# Antibody variants against dihydrolipoamide succinyltransferase

Target sequence: MSSVDILVPDLPESVADATVATWHKKPGDAVVRDEVLVEIETDKVVLEVPASADGILDAVLEDEGTTVTSRQILGRPA

Starting antibody Fv: VH: QVQLVQSGAEVKKPGASVKVSCKAFGYTFTKHLIHWVRQAPGQGLEWVGRIWPYRDKTKYAQKFQGRVTMTRDTSISTAYMELSRLRSDDTAVYYCARRGLIPGSNAFDVWGQGTMVTVSS VL: DIQMTQSPSSVSASVGDRVTIACRASQDISNKLNWYQQRPGKAPQLLIYAASNLQSGVPSRFSGSGSGTDFTLTINSLQPEDFATYYCQQYYSSPATFGGGTKLEIK

Backbone model:
């Protein structure tokens, strides 16, 4: 499977940033396509970021509690 | 004026516990992670753990798992680190530090003055 | 854990000299590296973040470079107040780990 960085989704124009709320996986964990990897919280809603493919999570680049913006890299697959 | 102010020096005997406080000023306490880092005399820096004050979520270095507890009181903008079953090699200056919010600045941008904890038999 | 190796462990230099301090990571950490300055008896202070970005208020004589596994901190035109210990820190993965430090002594 091709490796694709795990990104913050495009946020609505009315939302400037978000916070990493919960990582469900840690480095070394296997991931399955469509499995929710991380939840991103805005002032209105929680956004779920799923795996785009099966693989192994290699790195978490933005810890829980970190402020993030649209399309910022959150993690890397192996 | 953004700053972190820590509680005063402590002298403890082996087997005791210590609780160090870290009070935040000049910023929204719940928006920043608080990290704890220690430095034994004449030694380098060692990460102990961090707390996310908003959600009360913690992460500890494996070395301290089971002996350290990090808490906070958001009503007074204060974080705490408690280390139990103290040993002489826990003698160190303990720092709290705030993690910056700017993407790519995931660094500790504000540090407390440090709290010396001395463990002597 | 990612191990950070600093070299040299100490260096003596004169005011006005150019000093370079190295930091090597045990694996690729991209640009996820910070530099801190610690003056004697004081808390560390952030100097450089993300390998090459100067923190606000840091003099332009400081610069950082590198990516991957090899990083350098450079001080141009060394000043008396630069007498300190310098630490690198990776934040690529938990736990964040520090190098062993480089003590800079002014002749």
């Amino acid at each position: 499977m091709s490796s694709v960085d795990i990104l913050v989704p495009d946020l609505p124009e009315s939302v400037a940033d978000a916070t990493v709320a919960t990582w469900h996986k840690k480095p070394g964990d296997a991931v399955v396509r469509d499995e929710v990897l991380v939840e991103i919280e805005t002032d209105k809603v929680v956004l779920e970021v799923p795996a785009s493919a099966d693989g192994i999570l290699d790195a978490v680049l933005e810890d829980e509690g970190t402020t993030v913006t649209s399309r910022q890299i959150l993690g890397r697959p192996a | 004026q953004v700053q972190l102010v820590q509680s005063g020096a402590e002298v403890k005997k082996p087997g005791a516990s210590v609780k160090v406080s870290c009070k935040a000023f000049g910023y929204t306490f719940t928006k920043h992670l608080i990290h704890w880092v220690r430095q034994a005399p004449g030694q380098g820096l060692e990460w102990v753990g961090r707390i996310w004050p908003y959600r009360d979520k913690t992460k500890y270095a494996q070395k301290f798992q089971g002996r350290v507890t990090m808490t906070r009181d958001t009503s007074i903008s204060t974080a705490y680190m408690e280390l139990s079953r103290l040993r002489s090699d826990d003698t160190a200056v303990y720092y709290c530090a705030r993690r910056g919010l700017i993407p790519g600045s995931n660094a500790f941008d504000v540090w407390g003055q440090g709290t010396m904890v001395t463990v002597s038999s | 854990d990612i191990q950070m190796t600093q070299s040299p462990s100490s260096v003596s230099a004169s005011v006005g000299d150019r000093v370079t301090i190295a930091c090597r990571a045990s694996q690729d950490i991209s640009n996820k590296l910070n530099w801190y300055q610690q003056r004697p008896g004081k808390a560390p202070q952030l100097l450089i973040y993300a390998a090459s970005n100067l923190q606000s208020g840091v003099p332009s004589r400081f610069s950082g470079s590198g990516s991957g596994t090899d990083f350098t901190l450079t001080i141009n035109s060394l000043q008396p107040e630069d007498f300190a210990t310098y630490y690198c820190q990776q934040y690529y993965s938990s736990p964040a780990t520090f190098g062993g430090g480089t003590k800079l002594e002014i002749k």

The target comes from the dihydrolipoamide succinyltransferase component (E2) of Gammaproteobacteria. The site includes strand residues T19 to T22, E41 and R76, and a stretch from A59 to T69 containing the acidic loop residues E62, D63 and E64.

Binder residues carry H: for the heavy chain or L: for the light chain, and target residues have no prefix. Numbering is sequential along each chain. All structures and outcomes here are computed predictions, untested by experiment.

## Design 1

Should H:L33→Q with H:P103→Y be avoided?

Yes, predicted binding drops. In the starting design, H:L33 rests against G65, while H:P103 grazes T67, T69 and Q72. The variant has no reliable pose, so contacts cannot show whether the polar glutamine or the bulky tyrosine is responsible.

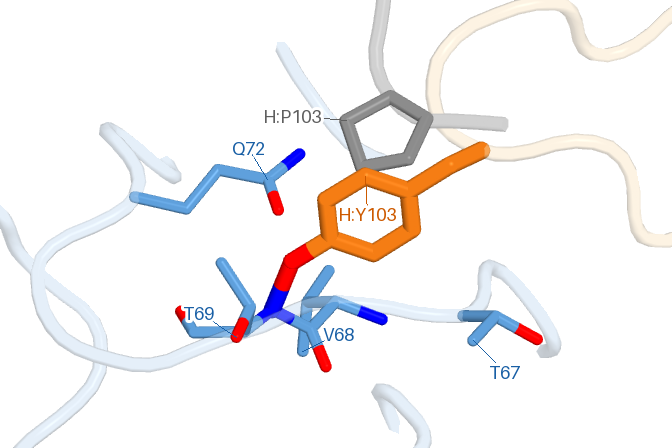
H:P103→Y near T67, T69 and Q72, with the old side chain gray, the new one orange and target residues blue. In every panel, a dashed line is a polar contact in that particular model; a bond that most other predictions lack is treated as absent in the text.

## Design 2

Would one anticipate weaker predicted binding from H:W52→L with H:R99→V?

Yes, much weaker binding is predicted. H:W52 lies across T19, A21, E64 and G65, whereas H:R99 only brushes E62 and T66. The variant cannot be placed with confidence. Losing the broad tryptophan ring is a plausible cause, though neither swap is tested alone.

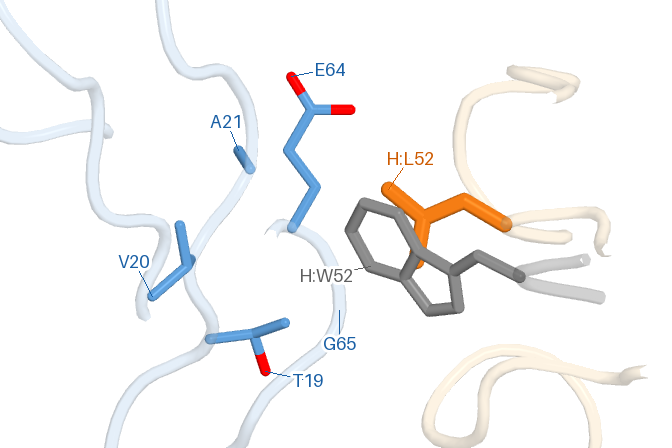
H:W52→L beside T19, A21, E64 and G65.

## Design 3

Would H:R50→V with H:Y54→K be preferred over the starting design?

No, the start is predicted to bind far better. H:R50 forms a salt bridge with D63, and H:Y54 just reaches E41. No dependable pose emerges, but valine cannot pair with an acid, which may explain the loss.

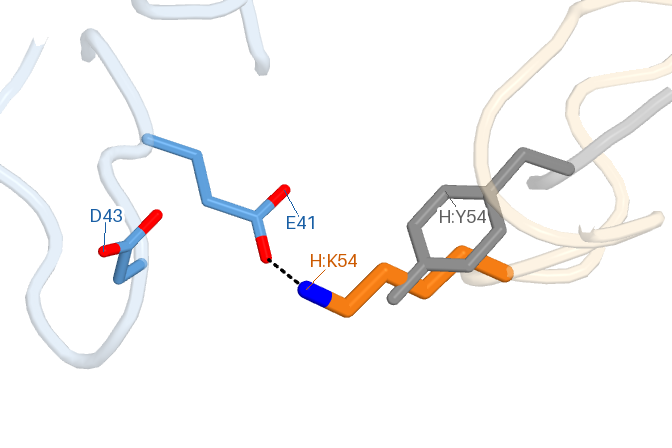
H:Y54→K near E41 and D43.

## Design 4

Should H:L101→N with H:N106→K be avoided?

Yes, modelled binding falls with this pair. Beforehand, H:L101 skims T67 and H:N106 has no lasting target contact. The variant's placement is uncertain, and these sparse contacts do not explain the drop.

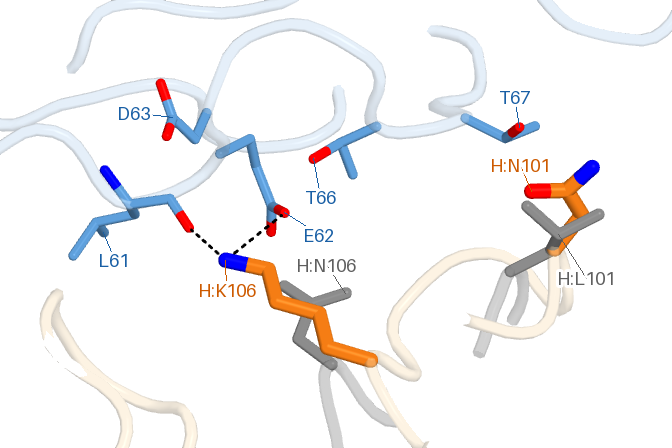
H:L101→N and H:N106→K near L61, E62, T66 and T67.

## Design 5

Would the variant with H:L33→V and L:K32→R be expected to bind less well than the start?

No, better binding is expected. The smaller H:V33 still sits against G65. Where L:K32 has no consistent partner, L:R32 lies against L61, hydrogen-bonds to its backbone and forms a salt bridge with E62. Arginine's broad charged tip plausibly suits this loop, although the valine may also contribute. Both swaps carry forward into the best design so far.

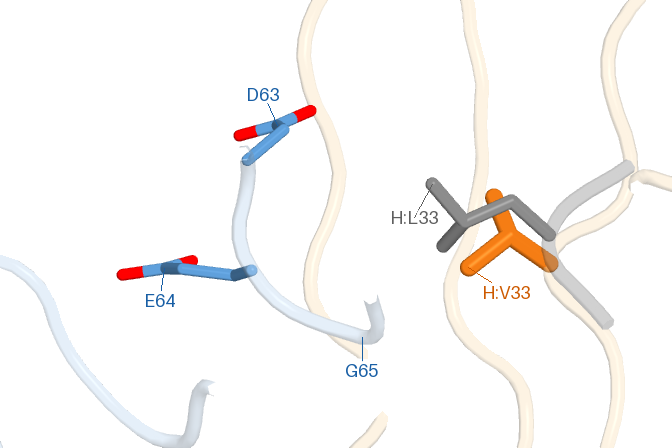
H:L33→V beside D63, E64 and G65.

## Design 6

Would H:Y54→S with H:R55→A be preferred over the best design so far?

No, that design is predicted to bind far better. In it, H:Y54 hydrogen-bonds to E41 and H:R55 forms a salt bridge with the same glutamate. The variant lacks a trustworthy pose, and serine and alanine are probably too short to reach E41.

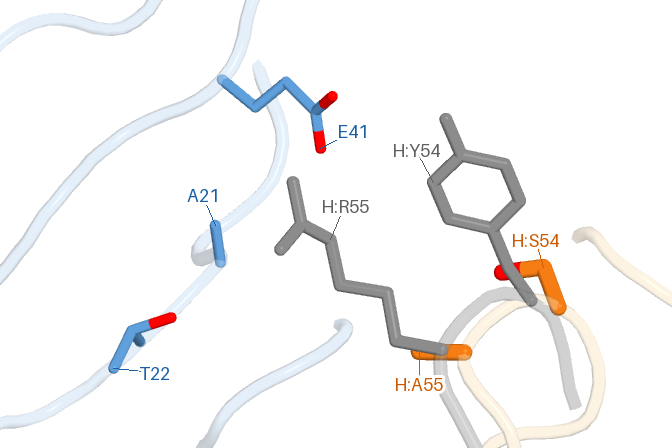
H:Y54→S and H:R55→A near A21, T22 and E41.

## Design 7

Should H:G100→S with L:S30→D be avoided?

No, the pair boosts predicted binding. Neither H:G100 nor H:S100 steadily touches the target, but L:D30 makes a salt bridge with R76 where serine has no regular contact. Elsewhere, H:R99 stops resting on T66 and settles against D63 in a salt bridge, while H:K57 gains packing with E64. Better charge pairing may underlie the gain, and both swaps are kept.

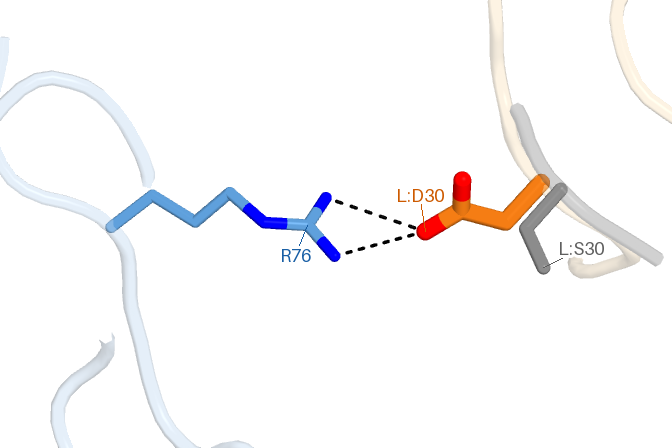
L:S30→D beside R76.

## Design 8

Would the variant with H:R55→T and H:T58→A be expected to bind less well than the best design so far?

Yes, weaker binding is predicted. H:T55 loses the arginine's salt bridge with E41, while neither H:T58 nor H:A58 holds a target contact. The neighbouring H:K57 also loses its hydrogen bonds to T22 and the A21 backbone, and its packing with E64. The pair seems to unsettle this loop beyond the swapped positions.

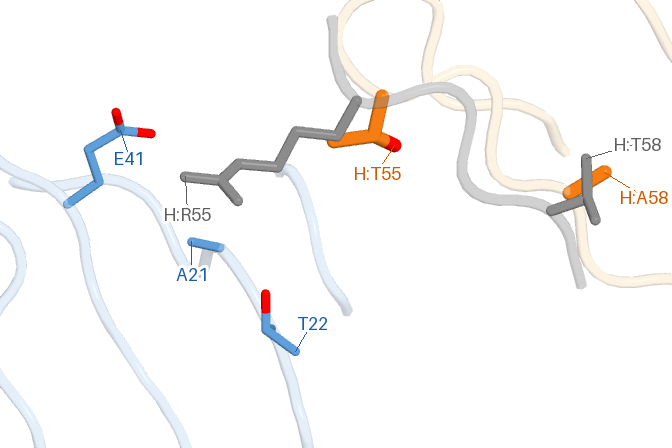
H:R55→T and H:T58→A near A21, T22 and E41.

## Design 9

Would H:R50→N with H:W52→L be preferred for engaging the target?

No, the best design so far has far better computed binding. Its H:R50 pairs with D63 and E64, and H:W52 covers T19, V20, A21, E64 and G65. The variant finds no convincing pose, plausibly because it gives up a positive charge and a large flat surface together.

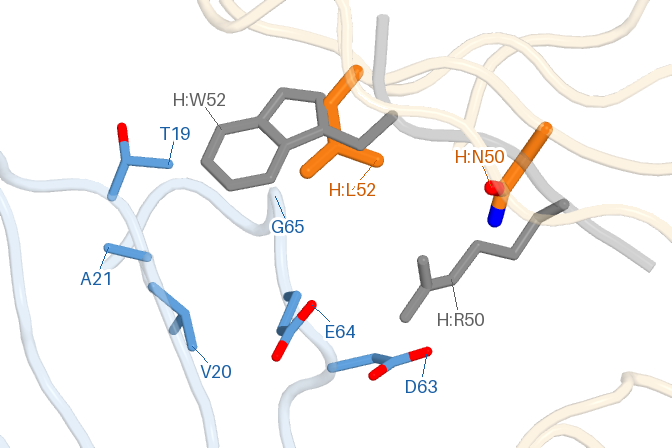
H:R50→N and H:W52→L near T19 to A21 and D63 to G65.

## Design 10

Should H:R50→H with L:R32→Y be avoided?

Yes, predicted binding drops sharply. H:H50 merely grazes D63, without arginine's salt bridges to D63 and E64. L:Y32 lies against L61 and E62 and hydrogen-bonds to E62, but loses the salt bridge and the L61 backbone bond. H:N106 shifts its hydrogen bond from T66 to that backbone, while H:R99 loses packing with D63 and H:P103 with T67. Largely neutral rings appear to be poor substitutes for arginine beside this acidic loop.

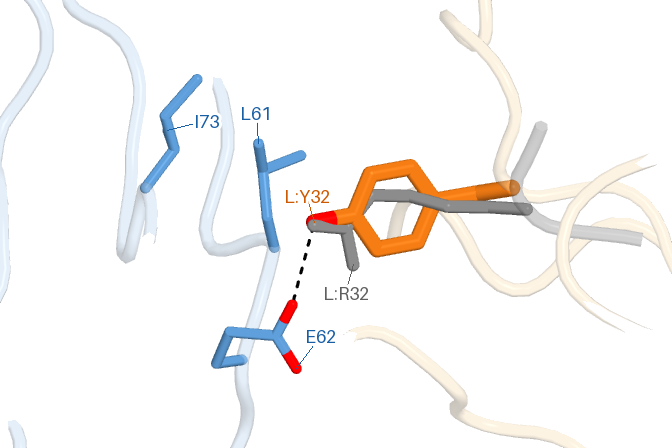
L:R32→Y beside L61, E62 and I73.

## Design 11

Would weaker binding be expected from H:S105→Q with H:N106→T?

No, comparable binding is predicted. Neither H:S105 nor H:Q105 engages the target consistently. H:N106 hydrogen-bonds to T66, whereas H:T106 only brushes E62 and T66, suggesting that this bond is dispensable. The swaps are not carried forward.

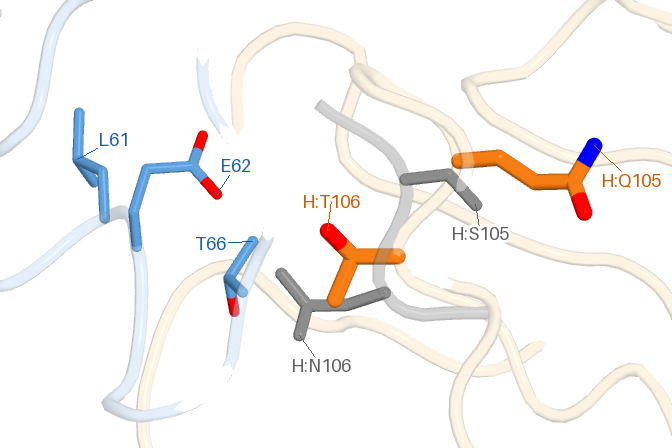
H:S105→Q and H:N106→T near L61, E62 and T66.

## Design 12

Would H:P103→E with L:Y92→F be preferred over the best design so far?

No, the variant is predicted to bind far worse. H:P103 rests on T67 and T69, while L:Y92 lies against L61 and hydrogen-bonds to R76. The new pose is unreliable. Phenylalanine lacks tyrosine's hydroxyl, and glutamate replaces a rigid ring with a negative charge facing an acidic target, so either could matter.

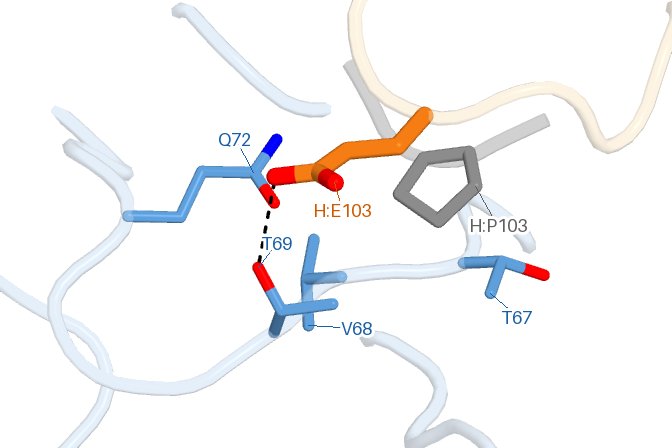
H:P103→E near T67, T69 and Q72.

## Design 13

Should H:R50→E with H:R99→K be avoided?

Yes, modelled binding falls steeply. H:E50 gives up the salt bridges to D63 and E64 and puts a like charge beside D63. H:K99 keeps a hydrogen bond to T66 but loses arginine's contacts with D63 and the E64 backbone. H:N106 gains a bond to the L61 backbone. Charge reversal at H:50 probably contributes, though the pair does not isolate it.

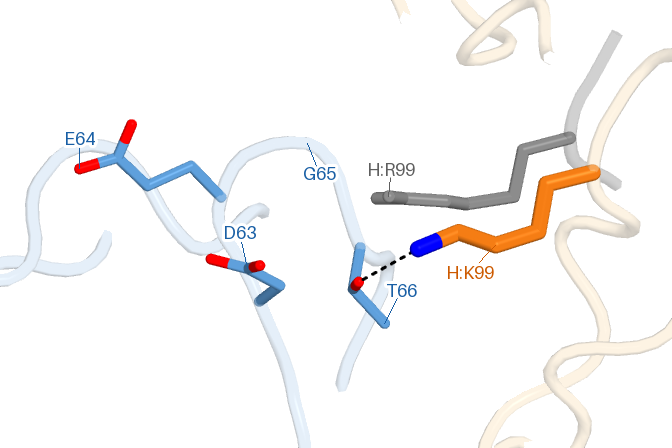
H:R99→K beside D63, E64, G65 and T66.

## Design 14

Would one anticipate weaker modelled binding from H:K57→V with H:P103→L?

Yes, far weaker binding is predicted. H:K57 hydrogen-bonds to T22 and the A21 backbone and lies against E64 in a salt bridge, while H:P103 sits on T67 and T69. The variant cannot be positioned reliably. Valine's side chain cannot supply those polar bonds, and removing proline may also loosen its loop.

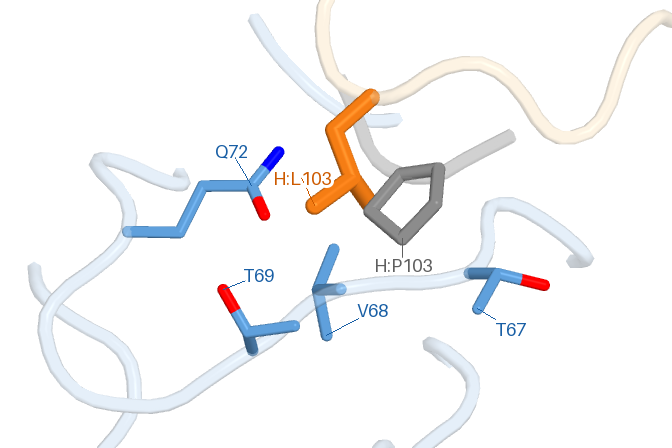
H:P103→L near T67, T69 and Q72.

## Design 15

Would H:L101→Q with L:R32→H be preferred for engaging the target?

No, the best design so far is predicted to bind better. The backbone hydrogen bond from H:L101 to T67 gives way to a glancing contact. L:H32 scarcely reaches L61, losing arginine's backbone bond there and its salt bridge with E62. Histidine is probably too short and too weakly charged for this role.

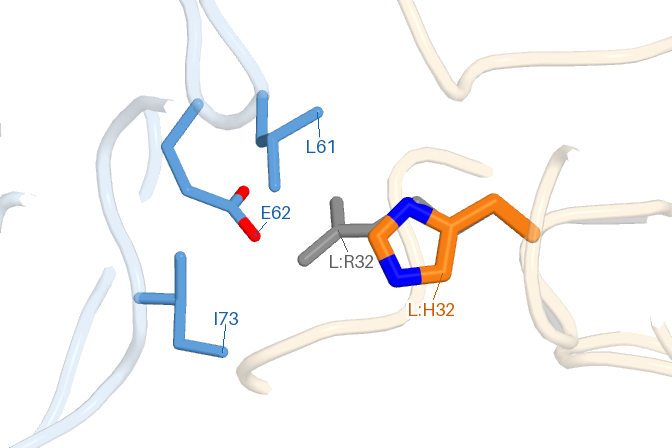
L:R32→H beside L61, E62 and I73.

## Design 16

Should H:R99→K with H:L101→N be avoided?

No, predicted binding improves, and both swaps are kept. H:K99 gives up contacts with D63 and E64 but retains the T66 hydrogen bond and now nestles against T66. H:N101 hydrogen-bonds to T67 and packs against it, where leucine offers a backbone bond. H:P103 loses its packing with T67, and H:N106 its bond to T66.

A closer fit to these threonines may explain the gain. Each swap also appears in a pair with poorer predicted binding, in designs 4 and 13, so the accompanying residues seem to matter.

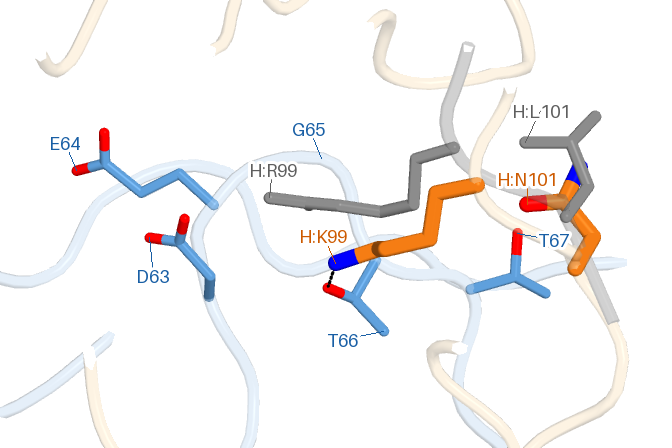
H:R99→K and H:L101→N along D63 to T67.

## What the target wants from a binder

Design 16 is the best overall, with far better predicted binding than the start. It carries H:L33→V, H:R99→K, H:G100→S, H:L101→N, L:S30→D and L:K32→R.

Final sequence: VH: QVQLVQSGAEVKKPGASVKVSCKAFGYTFTKHVIHWVRQAPGQGLEWVGRIWPYRDKTKYAQKFQGRVTMTRDTSISTAYMELSRLRSDDTAVYYCARKSNIPGSNAFDVWGQGTMVTVSS VL: DIQMTQSPSSVSASVGDRVTIACRASQDIDNRLNWYQQRPGKAPQLLIYAASNLQSGVPSRFSGSGSGTDFTLTINSLQPEDFATYYCQQYYSSPATFGGGTKLEIK

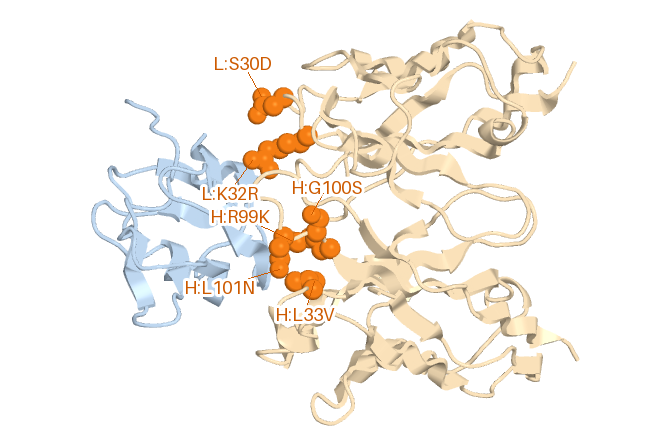
The final complex, with the target pale blue, the binder pale orange and side chains that differ from the start as orange spheres.

The predictions favor long, positive side chains facing the target's acids: H:R50 at D63 and E64, H:R55 at E41, H:K57 at E64 and L:R32 at E62. H:K59 also pairs with D63 but is never varied. Opposite the basic R76, they favor an acid, L:D30.

For packing, the favored design puts the broad H:W52 over T19 to A21, E64 and G65, the compact H:V33 on G65, H:P103 on T69, and the aromatic L:Y92 on A59 and L61. The polar H:K99 and H:N101 meet T66 and T67. H:N106 hydrogen-bonds to E62, though it and H:S105 appear to tolerate some neutral polar swaps.

The predictions argue against removing or reversing the positive charges, shrinking H:W52, or replacing H:P103. Because every swap comes paired with another, each of these preferences remains an inference.